# Side-chain requirements of an antibody site on a RelE family toxin

A helical surface that mixes exposed leucines with charges of both signs poses a double problem: a binder must cover the nonpolar side chains while leaving their polar neighbours hydrated or suitably paired. The site studied here, on the type II toxin-antitoxin system RelE family toxin of Rhodoluna limnophila, was such a surface, and the binder was an antibody Fv.

Target sequence: MPQYTVEYRASAQRALLTELPLKIALAAEAFINGPLRENPQRVGKKLGKEFSRLWSARLATYRIIYEIREEQIVIVVVDVRHRAHVYAARRITG

Starting heavy and light variable domains: VH: QVQLKESGPGLVAPSQSLSITCTVSGLDLEDAVINWVRQPPGKGLEWLGMILDDGYASYNSTLKSRLSISKDNSKSQIFLKMNSLQTIDDARYYCVRLVLSNLFELYWGQGTLVTVSA VL: QAVVTQESALTTSPGETVTLTCRSSTGAVAGLYIANWVQEKPDHLFTGLIGALGRRFPGVPARFSGSLIGDKAALTITGAQTEDEAIYFCALISIGGAVFGGGTKLTVL

Here is the predicted structure of the unmutated complex.
Amino acid sequence: MPQYTVEYRASAQRALLTELPLKIALAAEAFINGPLRENPQRVGKKLGKEFSRLWSARLATYRIIYEIREEQIVIVVVDVRHRAHVYAARRITG
Amino acid sequence: QVQLKESGPGLVAPSQSLSITCTVSGLDLEDAVINWVRQPPGKGLEWLGMILDDGYASYNSTLKSRLSISKDNSKSQIFLKMNSLQTIDDARYYCVRLVLSNLFELYWGQGTLVTVSA
Amino acid sequence: QAVVTQESALTTSPGETVTLTCRSSTGAVAGLYIANWVQEKPDHLFTGLIGALGRRFPGVPARFSGSLIGDKAALTITGAQTEDEAIYFCALISIGGAVFGGGTKLTVL
């Protein structure tokens, strides 16, 4: 079964390394490198509006924002942010 | 494959500035999280700082006033600058790639020796 | 800044199990830090061993394992080999930074 390769945009790097509570960063990494890589379309939902190319998966009160590049078999993690801020345009540039 | 190579001055006079270049091959710097670490002779490792994909840098708080980390994506290079060197800054300096997609894996360069002497 | 403490030296024999520990002055490693383990061999050859969640990096022998024991991080070598003679550092990664321990010199006789 093919597994997706995971890449991280700068906003996701900043979230995981400098902003999120450490327990959330760890849980996000485990989820990204497990269920998300195995079936990114099953574990998340497409975002609407101007972000329709992006997906969101749930992690407690946080959301993992990502893009699926099916041709390259790559998941690009764009951000990890609190659910109240999912549609904030400033950090979603995918 | 990704390789990291540090290049520095070798000898530096006290109170002068240090500049070290990390040259990265096999990776676009826009996708790289790079750390600087040093090891004084016969001692342990000290984290100096890191630079993210977008150029945002975070520093060891005890050294922050003397450190600057920057990068040039067109040359695939990351730079460490440290001011006001003293003999306590003798060390082997390393650039170290952090891989988020493999649960914080660290890939080390070979390091470059810096000696501060009059 | 946290002080990260490791045993200064340990001696073991081929085939024995040895456990190296890493603790922080600021509290239990679990919940405060991501613990990584790095091996140093001559001449200044650093190789990552264990990352977050005790995960071995690619190419690291299965005899190496990472865990959290009580308030400490631990590196266990099950069935030590003579080539495992090295200095082992733990790195405790927190928000926006990291702190290394002083290193444990492992001798395999």
């Amino acid at each position: 079964m093919p597994q997706y390769t995971v890449e991280y945009r700068a906003s996701a790097q900043r979230a995981l390394l400098t902003e999120l509570p450490l327990k959330i960063a760890l849980a996000a990494e485990a989820f990204i490198n497990g269920p998300l890589r195995e079936n990114p379309q099953r574990v998340g939902k497409k975002l609407g509006k101007e972000f329709s190319r992006l997906w969101s998966a749930r992690l407690a009160t946080y959301r993992i924002i990502y893009e699926i590049r099916e041709e390259q078999i790559v998941i690009v993690v764009v951000d990890v942010r609190h659910r109240a801020h999912v549609y904030a345009a400033r950090r979603i540039t995918g | 494959q990704v390789q990291l190579k540090e290049s520095g001055p070798g000898l530096v006079a006290p109170s002068q500035s240090l500049s070290i270049t990390c040259t990265v091959s096999g990776l676009d710097l826009e996708d790289a999280v790079i750390n600087w670490v040093r090891q004084p002779p016969g001692k342990g490792l000290e984290w100096l700082g890191m630079i993210l994909d977008d150029g945002y840098a975070s520093y060891n708080s005890t050294l922050k006033s003397r450190l600057s980390i920057s990068k040039d994506n067109s040359k695939s290079q990351i730079f460490l600058k440290m001011n006001s060197l003293q003999t306590i800054d003798d060390a082997r300096y390393y650039c170290v790639r952090l891989v988020l997609s493999n649960l914080f894996e660290l890939y080390w360069g070979q390091g470059t020796l810096v000696t501060v002497s009059a | 800044q946290a002080v990260v403490t490791q045993e200064s030296a340990l001696t073991t024999s081929p085939g024995e199990t040895v456990t190296l520990t890493c603790r922080s002055s600021t509290g239990a490693v679990a919940g405060l830090y991501i613990a990584n383990w790095v091996q140093e061999k001559p001449d200044h050859l650093f190789t990552g061993l264990i990352g977050a969640l005790g995960r071995r990096f690619p190419g690291v022998p299965a005899r190496f394992s990472g865990s959290l024991i009580g308030d400490k991080a631990a590196l266990t070598i099950t069935g030590a080999q003579t080539e495992d003679e090295a200095i082992y550092f733990c790195a405790l990664i927190s928000i926006g930074g990291a702190v290394f321990g002083g290193g444990t010199k492992l001798t395999v006789l």

All structures and binding outcomes were computed predictions, with no affinity measurements behind them. Each mutant was made from, and compared with, the best design so far, called the reference. Numbering is sequential along each chain; antibody residues are marked heavy or light, and unmarked residues belong to the target.

## 1. Heavy D54Y and heavy L100F

The predicted affinity of the heavy D54Y and L100F double mutant, set against the starting reference, came out behind. Heavy D54 had rested on target A10 and formed a salt bridge with R14, while heavy L100 had packed against Y8, Q13 and L17. The mutant could not be placed reliably, and the effects of removing a charge and enlarging a nonpolar side chain could not be separated.

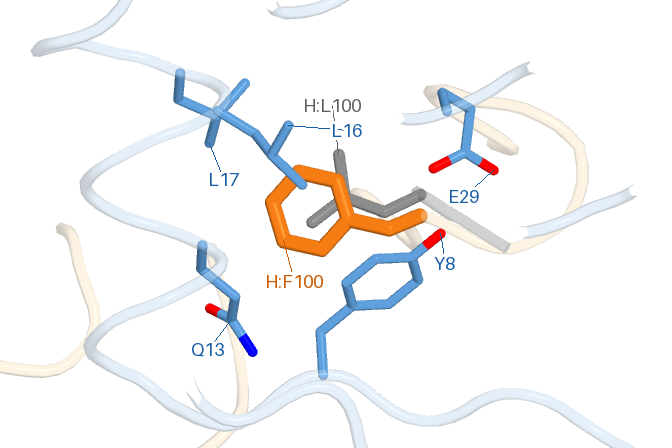
Heavy L100F, with the old side chain in gray, the new in orange, and target Y8, Q13, L16, L17 and E29 in blue. Throughout, dashed lines are the polar contacts of just the one model drawn; the description keeps to bonds found in a majority of the models.

## 2. Heavy L100V

With heavy L100V, modelled affinity appeared lower than that of the reference. No dependable pose emerged, but valine is shorter than leucine and branches nearer the backbone, so it may have failed to reach across target Y8, Q13 and L17.

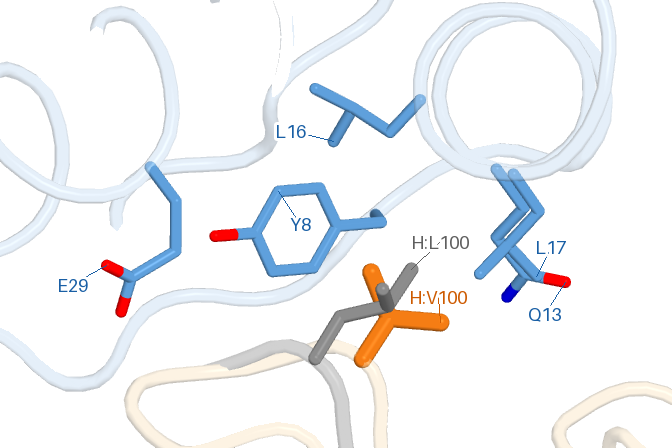
Heavy L100V with target Y8, Q13, L16, L17 and E29.

## 3. Light G31Y

For light G31Y, the predicted outcome was a loss of affinity. This CDR-L1 glycine had only grazed target K23, and the position of the mutant was uncertain. A bulky, uncharged ring may have been hard to accommodate beside the lysine.

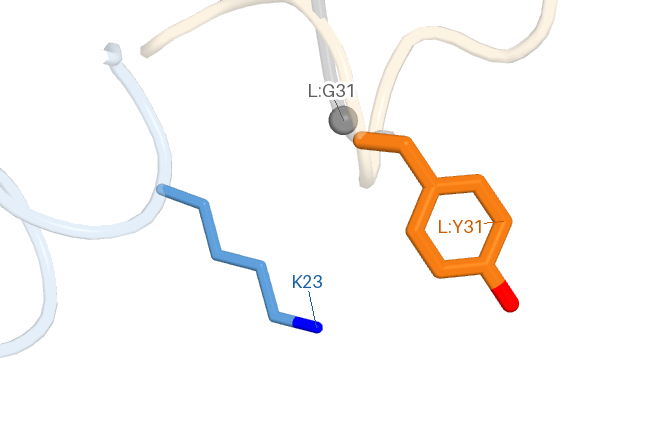
Light G31Y with target K23.

## 4. Heavy F104W

Heavy F104W came out about even with the reference in predicted affinity and was not adopted. Both rings lay against target L17 and E29, suggesting that this CDR-H3 position had room for tryptophan but gained little from its extra surface.

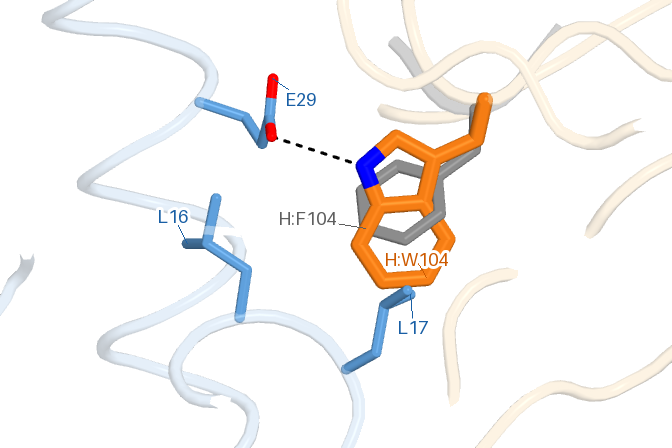
Heavy F104W with target L16, L17 and E29.

## 5. Heavy L103K

The computed affinity of heavy L103K appeared lower than that of the reference. The leucine had leaned on target E29, yet a complementary charge gave no trustworthy pose. The cause remained unclear, although a lysine near a carboxylate repays its loss of hydration only if the geometry allows pairing.

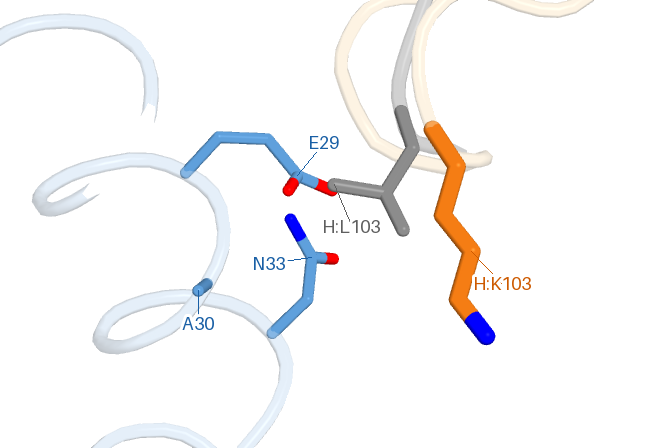
Heavy L103K with target E29, A30 and N33.

## 6. Heavy L103G

For heavy L103G, the prediction was essentially no change in affinity. Packing against target E29 dwindled to a marginal touch, implying that the leucine side chain contributed little on balance. The starting design remained the reference.

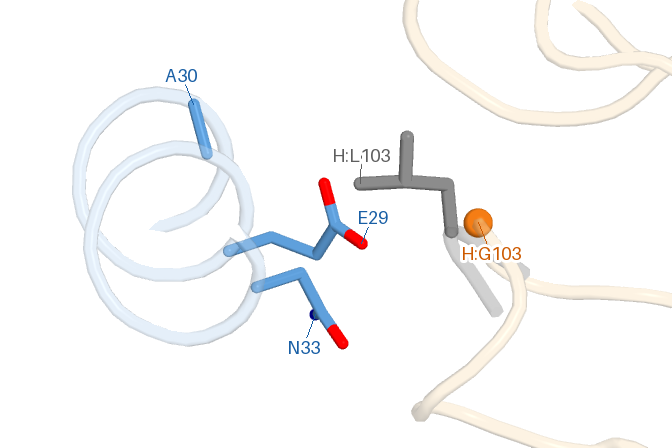
Heavy L103G with target E29, A30 and N33.

## 7. Heavy D53G

The predicted affinity of heavy D53G came out far ahead of the reference. This CDR-H2 aspartate had packed against target A10 and Q13 and made a backbone hydrogen bond to Q13. Glycine kept that bond and gave up the packing, while heavy L98 lost contact with L17.

Lost contacts alone did not explain the gain. Plausibly, the replacement removed a partly buried carboxylate that lacked a charged partner, or let the loop adopt a less strained conformation. This mutant became the reference.

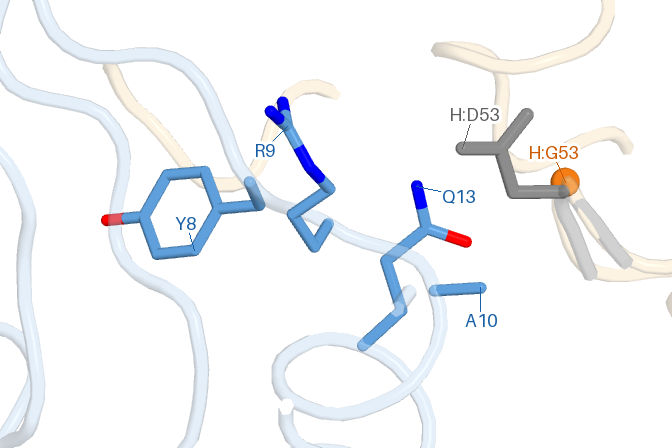
Heavy D53G with target Y8, R9, A10 and Q13.

## 8. Light Y33M

With light Y33M, modelled affinity appeared lower. The CDR-L1 tyrosine had brushed target L22, whereas methionine brushed L26, and heavy L98 regained its contact with L17. These small changes did not account for the loss; the ring may have helped to shape the antibody's own loops.

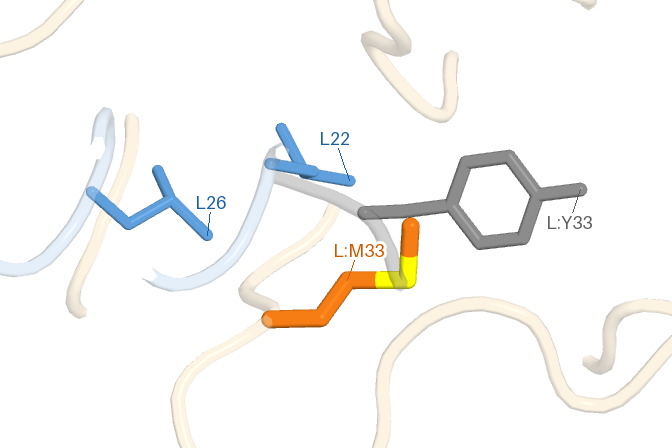
Light Y33M with target L22 and L26, the old binder superimposed on the new pose.

## 9. Heavy D54Y

For heavy D54Y, now without an accompanying replacement, the predicted outcome was a large loss of affinity. No reliable pose was obtained, but tyrosine could not have preserved the salt bridge to target R14 and may have crowded A10. Adjacent aspartates thus behaved very differently, probably because heavy D54 had a positive partner and heavy D53 had lacked one.

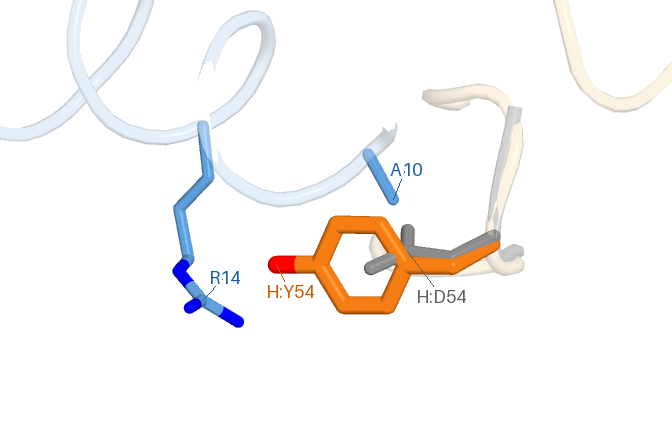
Heavy D54Y with target A10 and R14.

## 10. Light G31E

Set against the reference, light G31E came out ahead in predicted affinity. The glycine had made no persistent target contact, whereas glutamate formed a salt bridge with K23. Unlike the earlier tyrosine, it offered an opposite charge on a flexible side chain, a likely source of the gain. It was carried forward with heavy D53G.

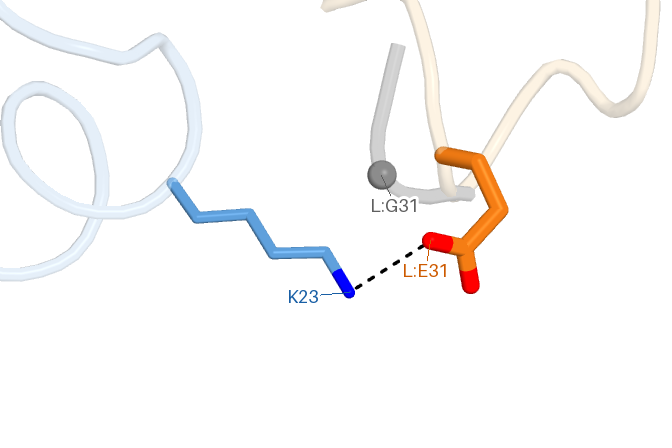
Light G31E with target K23.

## 11. Heavy Y56H

The computed affinity of heavy Y56H appeared lower than that of the new reference. The CDR-H2 tyrosine had covered target R14 and T18, but histidine only skimmed R14, and a backbone hydrogen bond from heavy E30 to Q13 disappeared. The smaller ring probably covered too little of the helix.

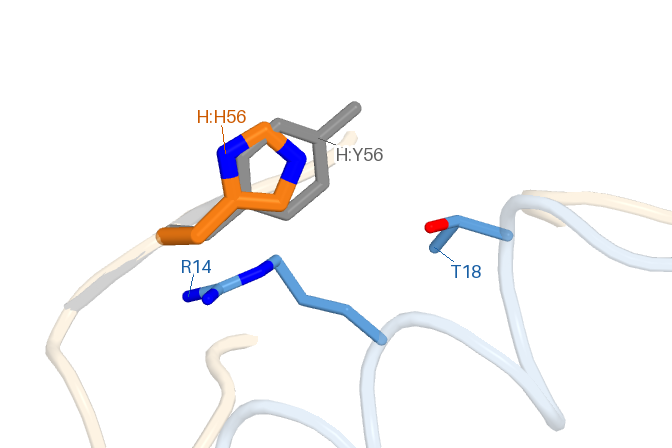
Heavy Y56H with target R14 and T18.

## 12. Light Y33T

For light Y33T, the prediction was a large loss of affinity. Locally, a faint contact merely moved from target L22 to L26. Elsewhere, light E31 lost its salt bridge to K23, light L53 its packing against L26, and heavy E30 its backbone hydrogen bond to Q13, while light R55 approached the similarly charged R37. Taken with the methionine result, these scattered changes suggested that the tyrosine supported the arrangement of the wider interface.

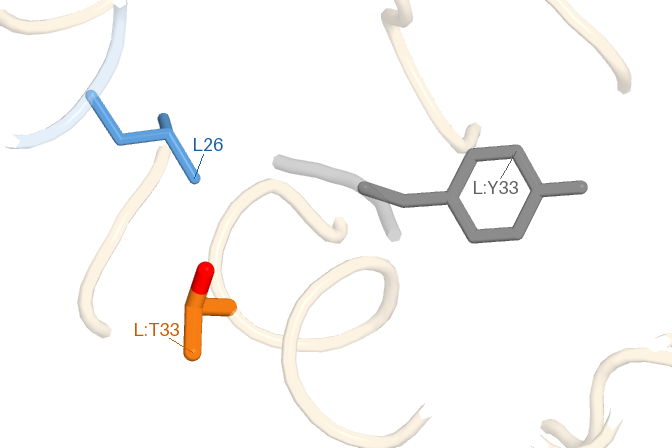
Light Y33T with target L26, the old binder superimposed on the new pose.

## 13. Light L32F

The predicted affinity of light L32F came out behind the reference. Leucine and phenylalanine each made only glancing contact with target L22, so the contacts offered no explanation.

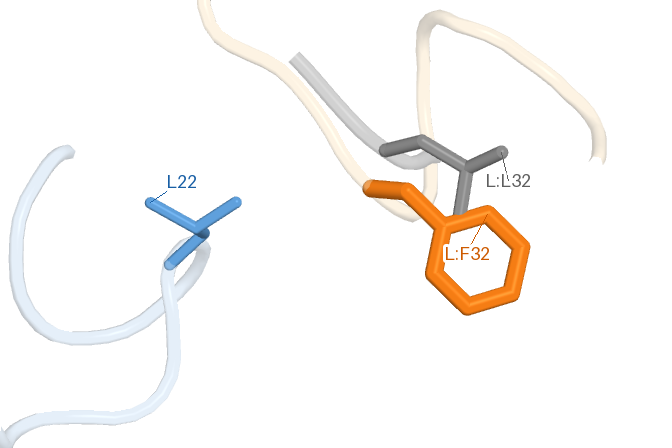
Light L32F with target L22.

## 14. Heavy L103G and light I95K

With heavy L103G and light I95K together, modelled affinity appeared higher. In CDR-L3, the lysine retained isoleucine's packing against target T18 and added a hydrogen bond to the backbone of E19, as suits a long aliphatic chain ending in a donor. In CDR-H3, glycine exchanged packing against E29 for a backbone hydrogen bond to it. Heavy N102 also gained a backbone hydrogen bond to E29, and heavy L100 gained one to N33 along with packing against L16, although light L53 lost contact with L26.

Heavy L103G had been neutral alone, which hinted at a role for the lysine, but that comparison used an earlier reference and neither replacement could be credited separately. Both were carried forward.

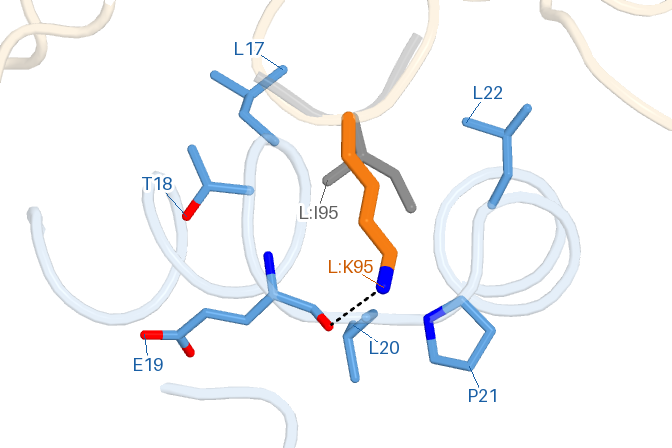
Light I95K with target L17, T18, E19, L20, P21 and L22.

## 15. Light S94A

For light S94A, the predicted outcome was little or no change in affinity. Serine had scarcely reached target L22, and alanine made no lasting contact. The hydroxyl seemed dispensable, and the reference was retained.

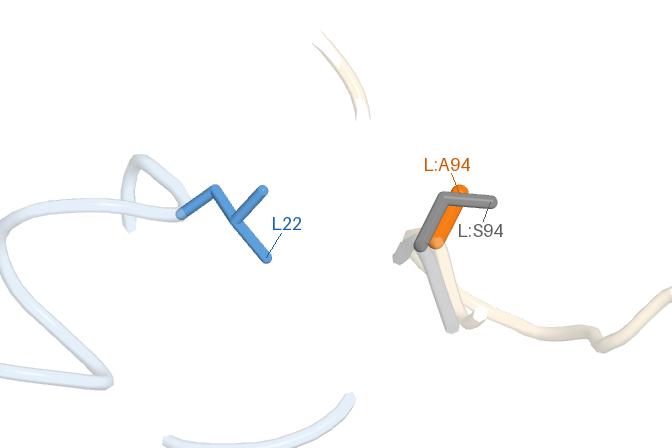
Light S94A with target L22.

## 16. Light E31D and light L32G

The light E31D and L32G double mutant came out about even in predicted affinity. The shorter aspartate lost the salt bridge to target K23, while glycine, like leucine, only grazed L22. Target L17 also lost its packing with heavy F104 and its backbone hydrogen bond with light G96. The contacts did not explain the even result: either the glycine compensated, or these interactions mattered less here than they seemed to. Neither replacement was kept.

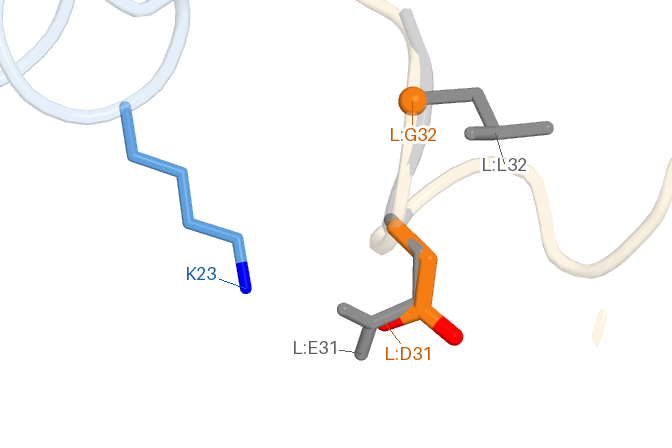
Light E31D and L32G with target K23.

## The final design and the preferences of the site

The best design was mutant 14, carrying heavy D53G and L103G with light G31E and I95K. Its predicted affinity was far better than that of the start, and its interface was modelled with confidence.

Final sequences: VH: QVQLKESGPGLVAPSQSLSITCTVSGLDLEDAVINWVRQPPGKGLEWLGMILGDGYASYNSTLKSRLSISKDNSKSQIFLKMNSLQTIDDARYYCVRLVLSNGFELYWGQGTLVTVSA VL: QAVVTQESALTTSPGETVTLTCRSSTGAVAELYIANWVQEKPDHLFTGLIGALGRRFPGVPARFSGSLIGDKAALTITGAQTEDEAIYFCALISKGGAVFGGGTKLTVL

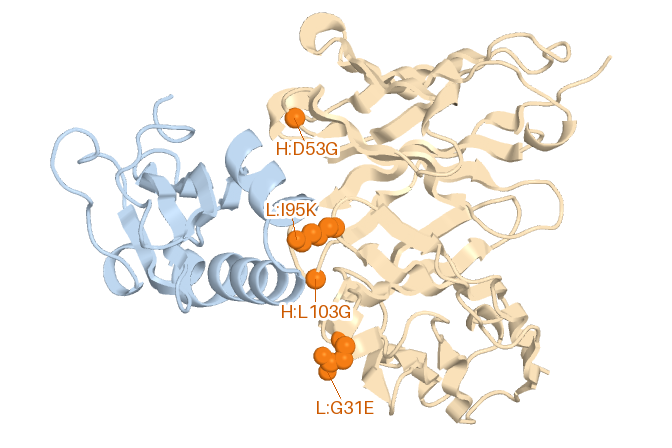
The final complex, with the target in pale blue, the binder in pale orange, and side chains that differ from the start as orange spheres.

The predictions favoured a nonpolar centre over target L17, formed by heavy V33, L98, L100 and F104, with light I34 covering L22 and L26. Leucine was preferred to valine at heavy 100, and either phenylalanine or tryptophan served at heavy 104. Around this centre they favoured matched polar groups: aspartate at heavy 54 and tyrosine at heavy 56 against R14 and, less decisively, glutamate at light 31 opposite K23. Glycine was strongly preferred to aspartate at heavy 53, and glycine at heavy 103 with lysine at light 95 was favoured as a pair, accompanied by new hydrogen bonds involving the backbone.

The predictions argued against tyrosine at heavy 54 or light 31, phenylalanine at light 32, and lysine at heavy 103 despite the nearby E29. They also favoured keeping light Y33, whose slight contact with the target understated its apparent importance.